# Side-chain swaps in a nanobody against a HicB family antitoxin

The target, a type II toxin-antitoxin system HicB family antitoxin from Chloroflexota (possibly one domain of it): MTRYRLPIEIQFLEEGYYLATSPALPGFLVQAETVEEVLRLAPGVAQRLIEAMREKGVPLPQALQSIEPPFHAELLVPV

The starting nanobody: QVQLAESGGGLVQAGGSLRLSCAASGRTSDLGLMGWFRQAPGKERDFVAGIMLLGGGTYYADSVKGRFTITRDNYKNTLYLQMDSLKPEDTAVYYCKGILWDYSSGRPKRVWGQGTLVTVSS

Predicted complex (target, then binder):
């Protein structure tokens, strides 16, 4: 199984919802009521976008880097 | 350049139904999200329902869950809002919103329709 590093930026919209985008994956857009829900949805939306690009023969963006162990991750921890 | 045009608003009695449409035209392949918002007189614009165009996830404000259904016709590039069991508090101007990736700026861009009035009489 190939894994990619997907950097995301999550903004709070004036409409009261969060929007995630990625500089590494143009077309990746996820909106949800909370940051937690954005993070829950993001992997699936990214996977479907990548799958759609492969089905259409569109090359993946160069900025989307495949990764292998060890993995590094950051968490958002509410206190 | 993407343009959104709403239709289907009107006057309906409480308990009735309406179906709103939002036709998207222009360079619609860049759309990633669409949704419906509404603004009642003297109030701020509130979220109603949204859909992620890739993956098909749908979202609803609590006040409309179970009564409203958001759908999209990919062939017509048209977003729908089926509104059932309408109440007087649903009276508002309903706006279609799109969010697209603007490749020239590298940032998301918002587009709004002109609005369509829904009046629900008691």
């Amino acid at each position: 199984m190939t894994r990619y590093r997907l950097p995301i930026e999550i903004q709070f919209l004036e409409e009261g919802y969060y929007l995630a985008t990625s500089p590494a994956l143009p077309g990746f857009l996820v909106q949800a009521e909370t940051v937690e829900e954005v993070l829950r949805l993001a992997p699936g939306v990214a996977q479907r976008l990548i799958e759609a690009m492969r089905e259409k023969g569109v090359p993946l963006p160069q900025a989307l880097q495949s990764i292998e162990p060890p993995f590094h991750a950051e968490l958002l921890v509410p206190v | 350049q993407v343009q959104l045009a709403e239709s289907g608003g009107g006057l309906v009695q409480a308990g009735g139904s309406l179906r709103l449409s939002c036709a998207a035209s222009g360079r619609t392949s860049d759309l990633g999200l669409m949704g419906w918002f509404r603004q009642a007189p003297g109030k701020e614009r509130d979220f109603v329902a949204g859909i992620m165009l890739l993956g098909g996830g749908t979202y609803y404000a609590d006040s409309v869950k179970g009564r409203f259904t958001i759908t999209r016709d990919n062939y017509k590039n048209t977003l729908y809002l089926q509104m059932d069991s309408l109440k007087p508090e649903d009276t508002a101007v309903y706006y279609c919103k799109g969010i697209l990736w603007d490749y020239s700026s590298g940032r998301p861009k918002r587009v709004w329709g002109q609005g369509t009035l829904v009046t629900v009489s008691s």

The target site spans strand residues Y17, L19, T21, V30 and Q31, loop residues E14, E15, P26, G27 and L29, and helical residues E37, R40, L41, G44, V45, R48 and L49. Numbering runs sequentially along each chain, without an antibody scheme.

All structures and binding outcomes here come from computed models, not measurements. Each mutant is made from, and compared with, the best design so far, called the template. The first template is the starting nanobody, which has no reliable placement on the target.

## L to N at position 54

Q: What happens when a hydrophobic CDR2 side chain becomes a polar amide?

A: Predicted binding is about the same. Neither design settles into a dependable complex, so there are no contacts to compare. The template stays.

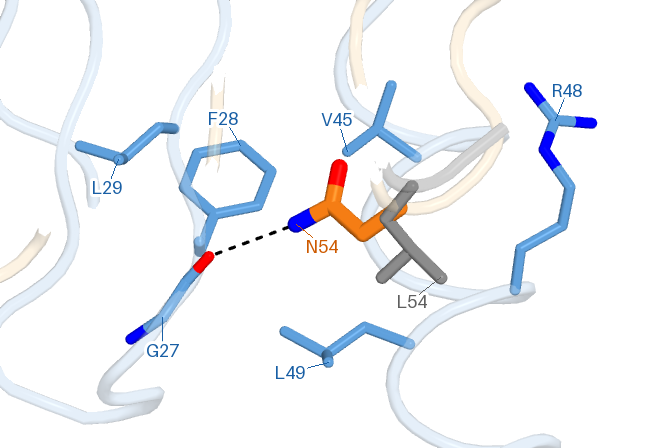
L to N at position 54 with target V45, R48 and L49; in close-ups the old side chain is gray, the new one orange and target residues blue. Throughout, dashed lines are the polar contacts of just the one model drawn; a bond that most other predictions lack is treated as absent in the text.

## L to Y at position 54

Q: How does a large aromatic ring fare at the same place?

A: The calculation again has no real preference. The nanobody's placement remains uncertain, so little can be learned about this position, and L stays.

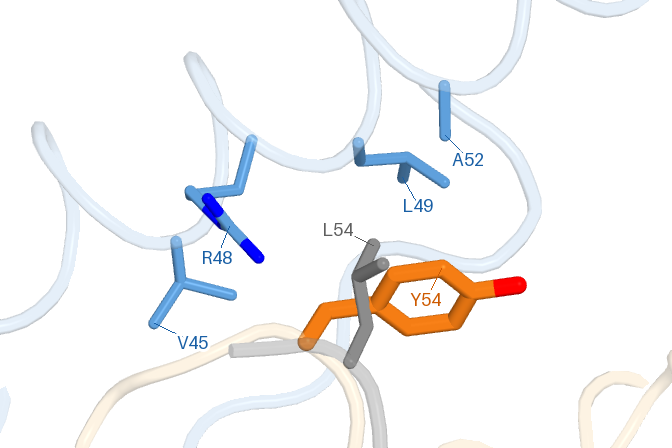
L to Y at position 54, with target V45, R48, L49 and A52.

## L to R at position 33 and Y to M at position 59

Q: What follows from a positive charge in CDR1 and a flexible chain replacing a CDR2 ring?

A: The mutant is a poorer predicted binder. With no trustworthy complex before or after, contacts cannot explain the decline or assign it to either swap. Both are dropped.

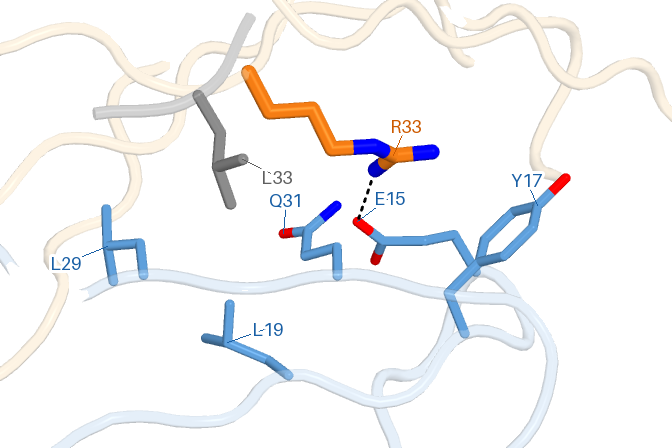
L to R at position 33, with target L19, L29 and Q31.

## K to T at position 97 and Y to F at position 103

Q: Does removing a charge and a hydroxyl from CDR3 matter?

A: Expected binding hardly moves. The model still cannot place the nanobody with confidence, so this is weak evidence that either group is dispensable. Neither swap is kept.

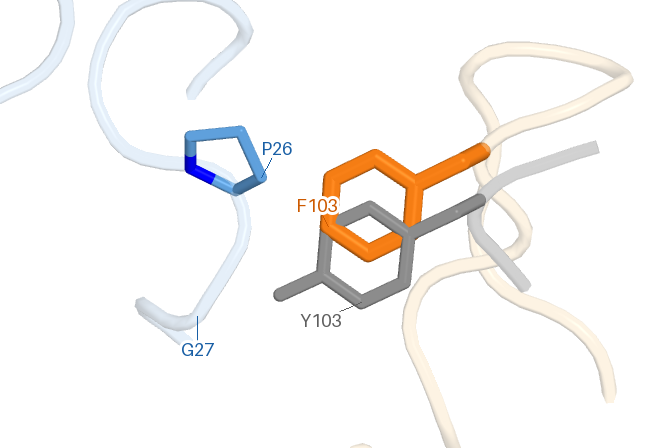
Y to F at position 103, with target P26 and G27.

## L to I at position 33

Q: What does moving the branch point of this CDR1 side chain do?

A: The mutant is expected to be a stronger binder and becomes the template. A well-defined complex appears, with nanobody I33 against target L29, V30 and Q31. I is as hydrophobic as L but branches next to the backbone, which may suit this extended stretch of the target.

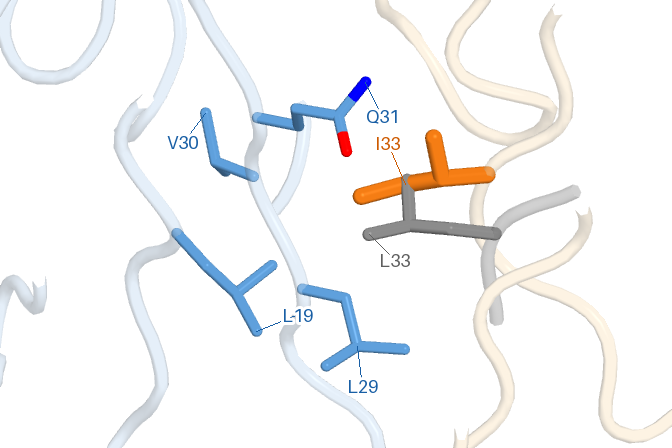
L to I at position 33, with target L29, V30 and Q31.

## W to V at position 101

Q: How does a small branched side chain compare with the large ring in CDR3?

A: It is predicted to bind worse. Nanobody W101 covers target T21, P26, G27 and L29, and with V the complex is no longer well defined. V is probably too small to span that patch, so W stays.

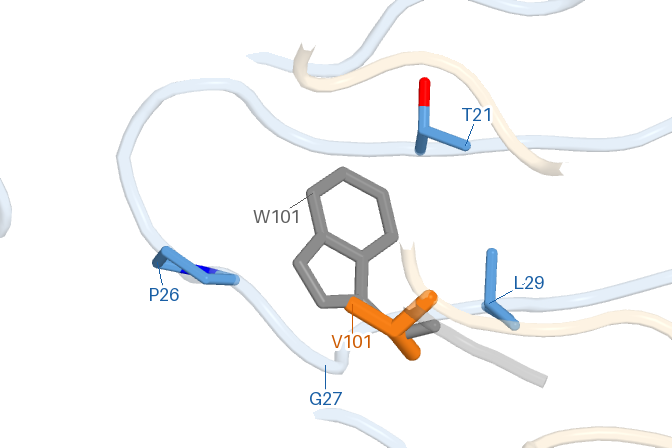
W to V at position 101, with target T21, P26, G27 and L29.

## I to N at position 33

Q: What is the effect of a polar residue of similar size in CDR1?

A: The calculation disfavors it. The template's I33 rests on target L29, V30 and Q31, while the mutant has no dependable placement. An amide is presumably a poor substitute for hydrocarbon on this largely nonpolar surface. I stays.

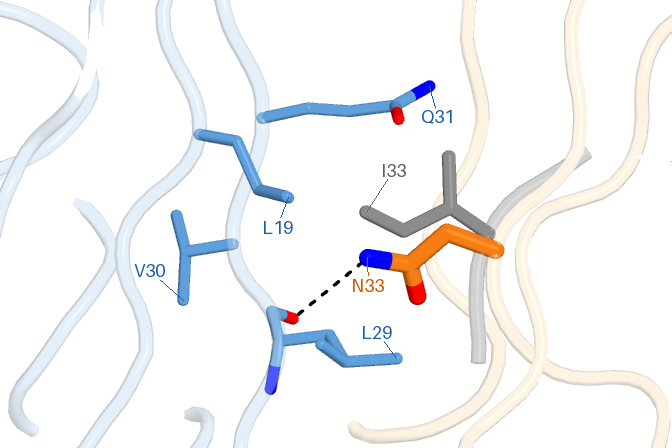
I to N at position 33, with target L29, V30 and Q31.

## L to D at position 54 and Y to R at position 103

Q: What comes of a negative charge in CDR2 together with a positive one in CDR3?

A: The mutant is expected to be a weaker binder. In the template, L54 touches target L49 and Y103 lies against target P26; after the swaps the complex becomes uncertain. Both replace nonpolar contact surface with charge, and this mutant alone cannot separate their effects. It is set aside.

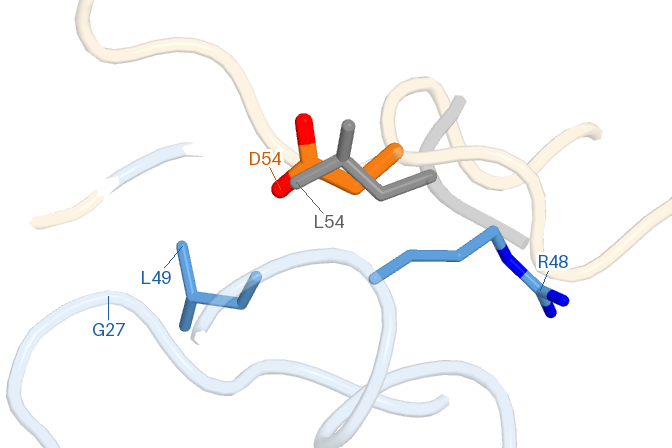
L to D at position 54, with target G27, R48 and L49.

## L to D at position 54

Q: What does the negative charge do by itself?

A: Predicted binding is roughly level with the template, which stays. Nanobody D54 gives up target L49 but meets target V45 and forms a salt bridge and a backbone hydrogen bond with target R48. These gains may just offset the lost hydrophobic contact. The result also points to R at position 103 as the likely cause of the previous decline.

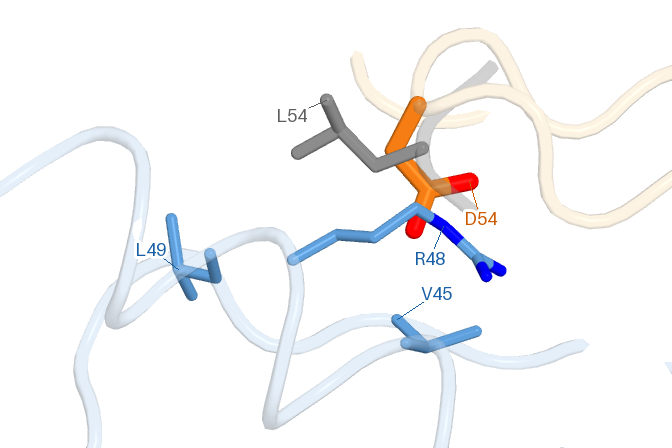
L to D at position 54, with target V45, R48 and L49.

## I to L at position 99

Q: Does the branch point matter at this CDR3 position?

A: The calculation rates the two about equally. Nanobody I99 touches target L19 and L29, whereas L reaches only L19. Other contacts reshuffle: nanobody P108 gains target L29 as W101 loses it, for example. The exchanges seem to balance, and I stays.

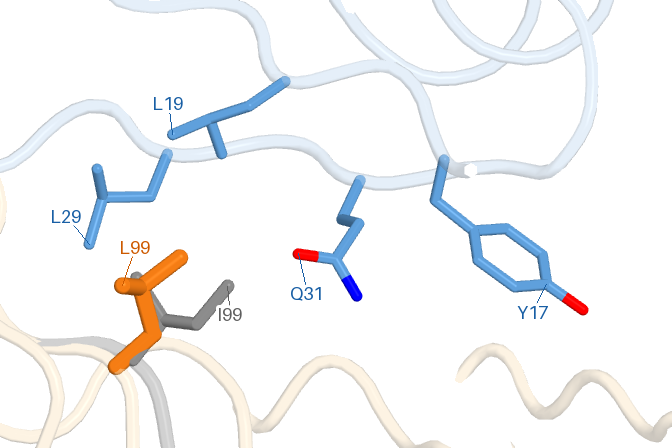
I to L at position 99, with target L19 and L29.

## G to I at position 57 and Y to F at position 103

Q: What results from adding a branched side chain in CDR2 while removing a CDR3 hydroxyl?

A: This pair is predicted to bind worse and is dropped. In the template, G57 has no lasting contact and Y103 leans on target P26; the mutant cannot be placed reliably. I might strain its loop, or the hydroxyl might matter, but neither swap is isolated.

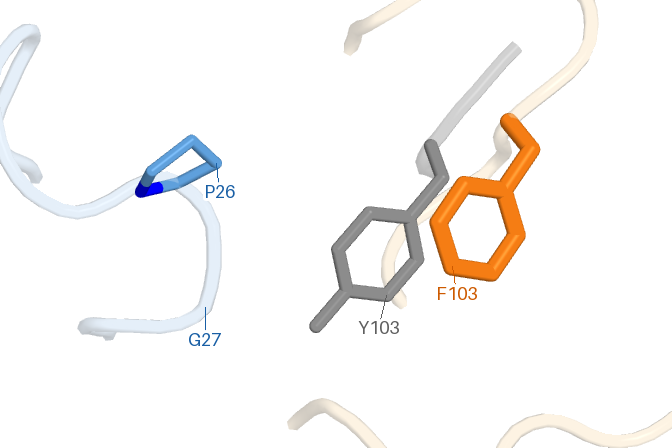
Y to F at position 103, with target P26 and G27.

## M to I at position 52 and G to N at position 106

Q: How do a stiffer hydrophobic residue in CDR2 and a new amide in CDR3 fare together?

A: The calculation favors the mutant, and both swaps enter the template. Nanobody I52 meets target V30, L41 and V45, just as M did. N106 only grazes target P26, where G made no steady contact. Such similar contacts do not explain the gain, and neither swap can claim it alone.

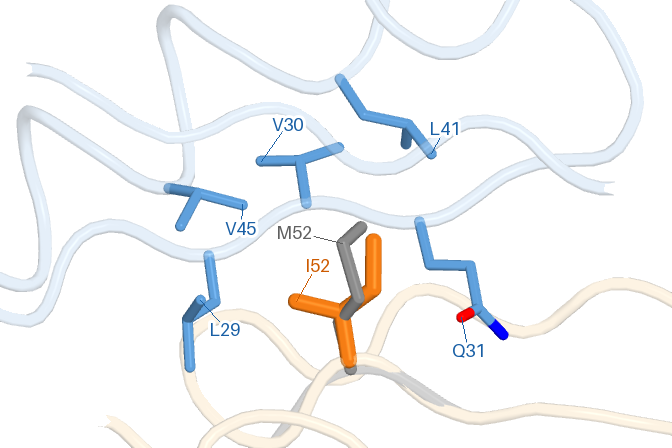
M to I at position 52, with target V30, L41 and V45.

## G to H at position 57

Q: What happens when this CDR2 position acquires an imidazole ring?

A: The mutant is a better predicted binder and takes over as the template. Nanobody H57 reaches helical target L41, which G could not. Nanobody L54 also gains target V45 and Y59 gains target Y17, while F37 loses target Y17 and W112 loses target E15. The ring plausibly helps by covering more of the helix's hydrophobic surface.

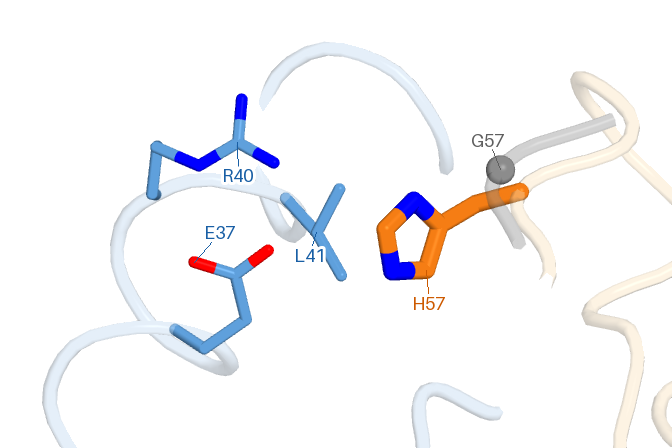
G to H at position 57, with target E37, R40 and L41.

## Y to L at position 103

Q: How does an aliphatic side chain compare with this CDR3 ring?

A: It is expected to be a much weaker binder, so Y stays. L does not maintain the contact that Y103 makes with target P26. In CDR2, I52 also loses target V30 and L54 loses target V45. Aromatic rings stack well against proline, and hydrophobicity alone seems insufficient here.

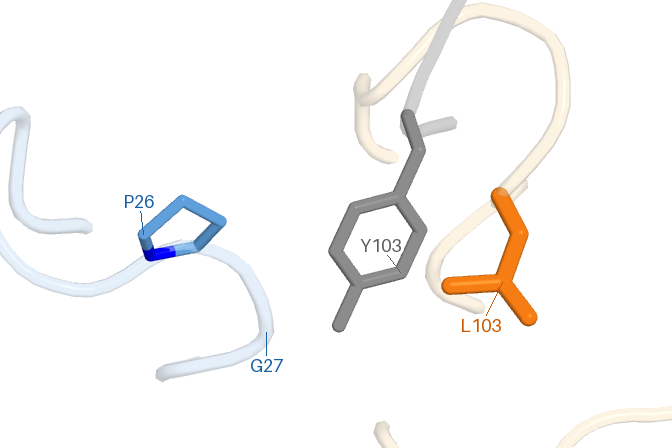
Y to L at position 103, with target P26 and G27.

## I to M at position 33 and I to L at position 99

Q: What if CDR1 and CDR3 each exchange I for another hydrophobic residue?

A: The calculation strongly disfavors the pair, and neither is kept. Nanobody M33 retains target V30 and Q31 but loses L29, while position 99 keeps target L19 and L29. Three CDR2 contacts disappear, and new ones elsewhere, including a hydrogen bond from nanobody K97 to target Q31, do not compensate. L at position 99 was neutral in an earlier template, so the flexible M is the likelier cause.

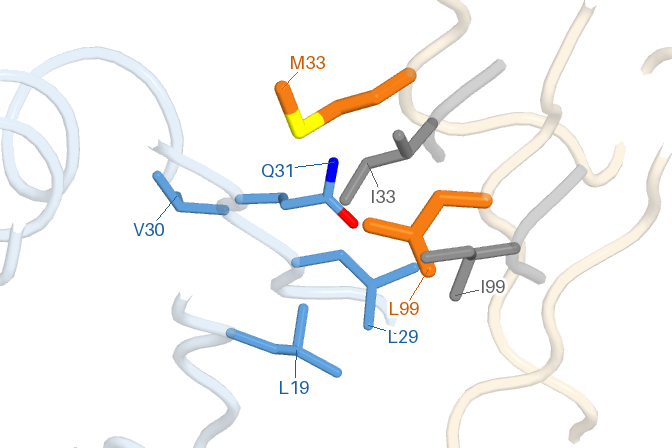
I to M at position 33 and I to L at position 99, with target L19, L29, V30 and Q31.

## I to L at position 33 and L to T at position 54

Q: What follows from restoring the original CDR1 residue while shortening a CDR2 side chain?

A: The mutant is predicted to bind worse, leaving the template in place. Nanobody L33 touches the same target residues as I: L29, V30 and Q31. T54 keeps target V45 and R48 but loses L49. Either swap could contribute, since L at position 33 fared worse than I earlier and T covers less of the helix.

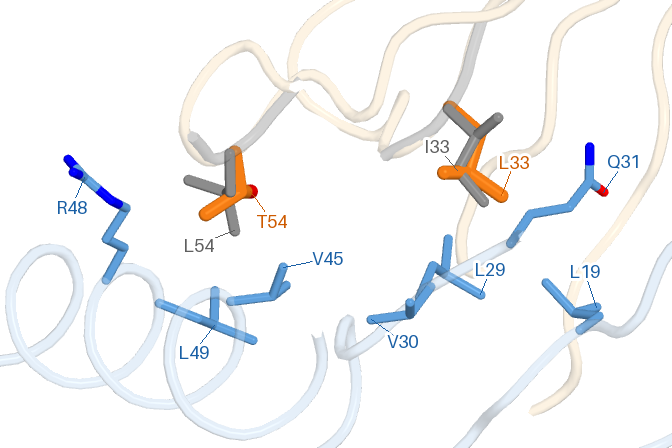
I to L at position 33 and L to T at position 54, with target L29, V30, Q31, V45, R48 and L49.

## Y to T at position 103

Q: How does a small hydroxyl-bearing residue perform at this CDR3 position?

A: It makes a poorer predicted binder, and Y stays. The contact with target P26 lapses, though nanobody R110 picks up target L13. As with L, the missing ring is a plausible reason, but these contacts do not explain why T costs less than L.

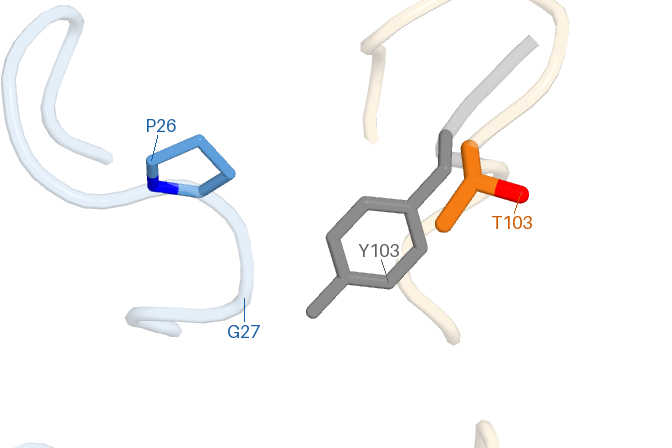
Y to T at position 103, with target P26 and G27.

## G to I at position 55

Q: What does a branched hydrophobic side chain do at this CDR2 position?

A: The mutant is predicted to bind better and becomes the template. G only brushes target R48, whereas nanobody I55 sits against both V45 and R48, and neighboring L54 lets go of V45. I probably fits snugly against the valine and the hydrocarbon stem of the arginine.

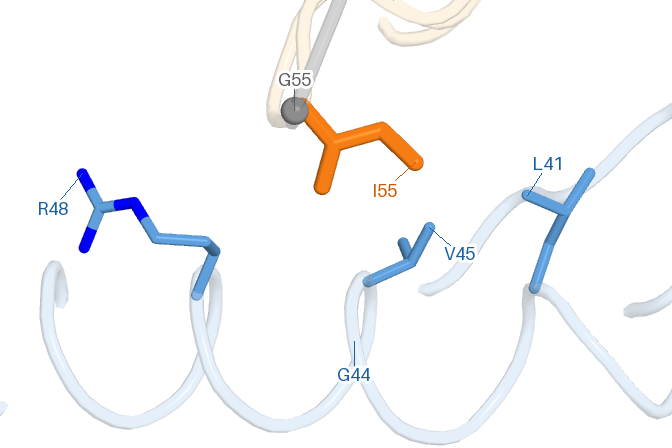
G to I at position 55, with target L41, G44, V45 and R48.

## R to S at position 110

Q: What happens when a long, positive CDR3 side chain becomes short and neutral?

A: Expected binding is essentially unchanged, and the template stays. Nanobody R110 forms salt bridges with target E14 and E15, while S makes no lasting contact. Those bridges may be worth little because water competes for the charges.

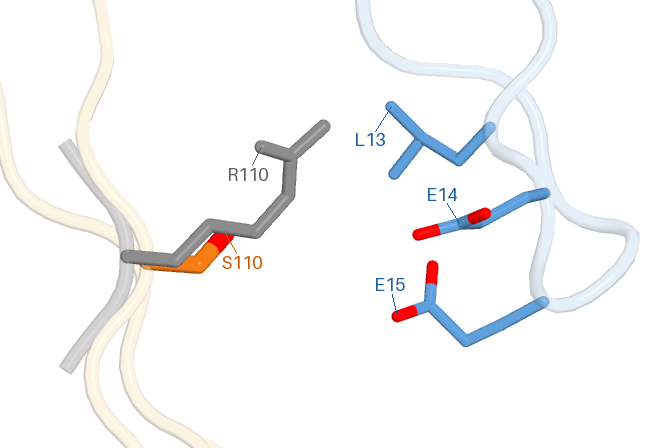
R to S at position 110, with target L13, E14 and E15.

## The resulting design

The best design overall: QVQLAESGGGLVQAGGSLRLSCAASGRTSDLGIMGWFRQAPGKERDFVAGIILLIGHTYYADSVKGRFTITRDNYKNTLYLQMDSLKPEDTAVYYCKGILWDYSSNRPKRVWGQGTLVTVSS

It differs from the start by I33, I52, I55, H57 and N106. It is a far better predicted binder, with a confidently modeled interface.

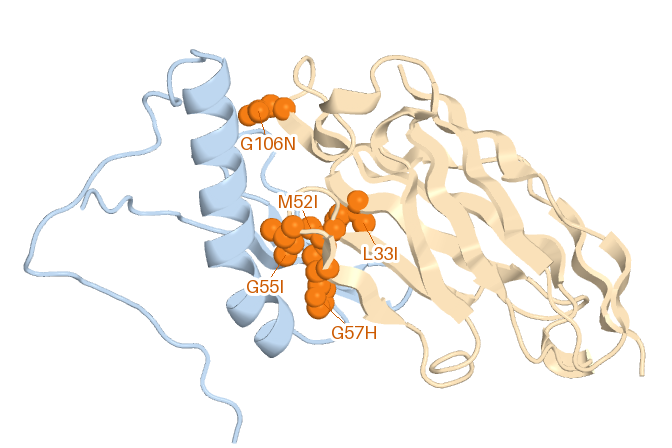
The whole final complex, with the target pale blue, the nanobody pale orange and side chains that differ from the start as orange spheres.

## What this target wants from a binder

The predictions favor close, mostly nonpolar contact across three patches. On target L29, V30 and Q31, they favor I at nanobody position 33. Around the target's P26 loop, they favor large aromatic rings, W101 and Y103. On the helix, they favor H57 against target L41 and hydrophobic I55 against target V45 and R48. I52, which touches target V30, and N106 are supported only as a pair.

Other nanobody positions look more tolerant. Position 54 accepts D, position 99 accepts L, and position 110 can lose its salt bridges at little predicted cost. Nanobody F37, F47, Y59, K97 and P108 also contact the target, but none is tested alone.

The predictions argue against shrinking W101, replacing Y103 with a nonaromatic residue, or exchanging I33 for a polar or, probably, a more flexible side chain.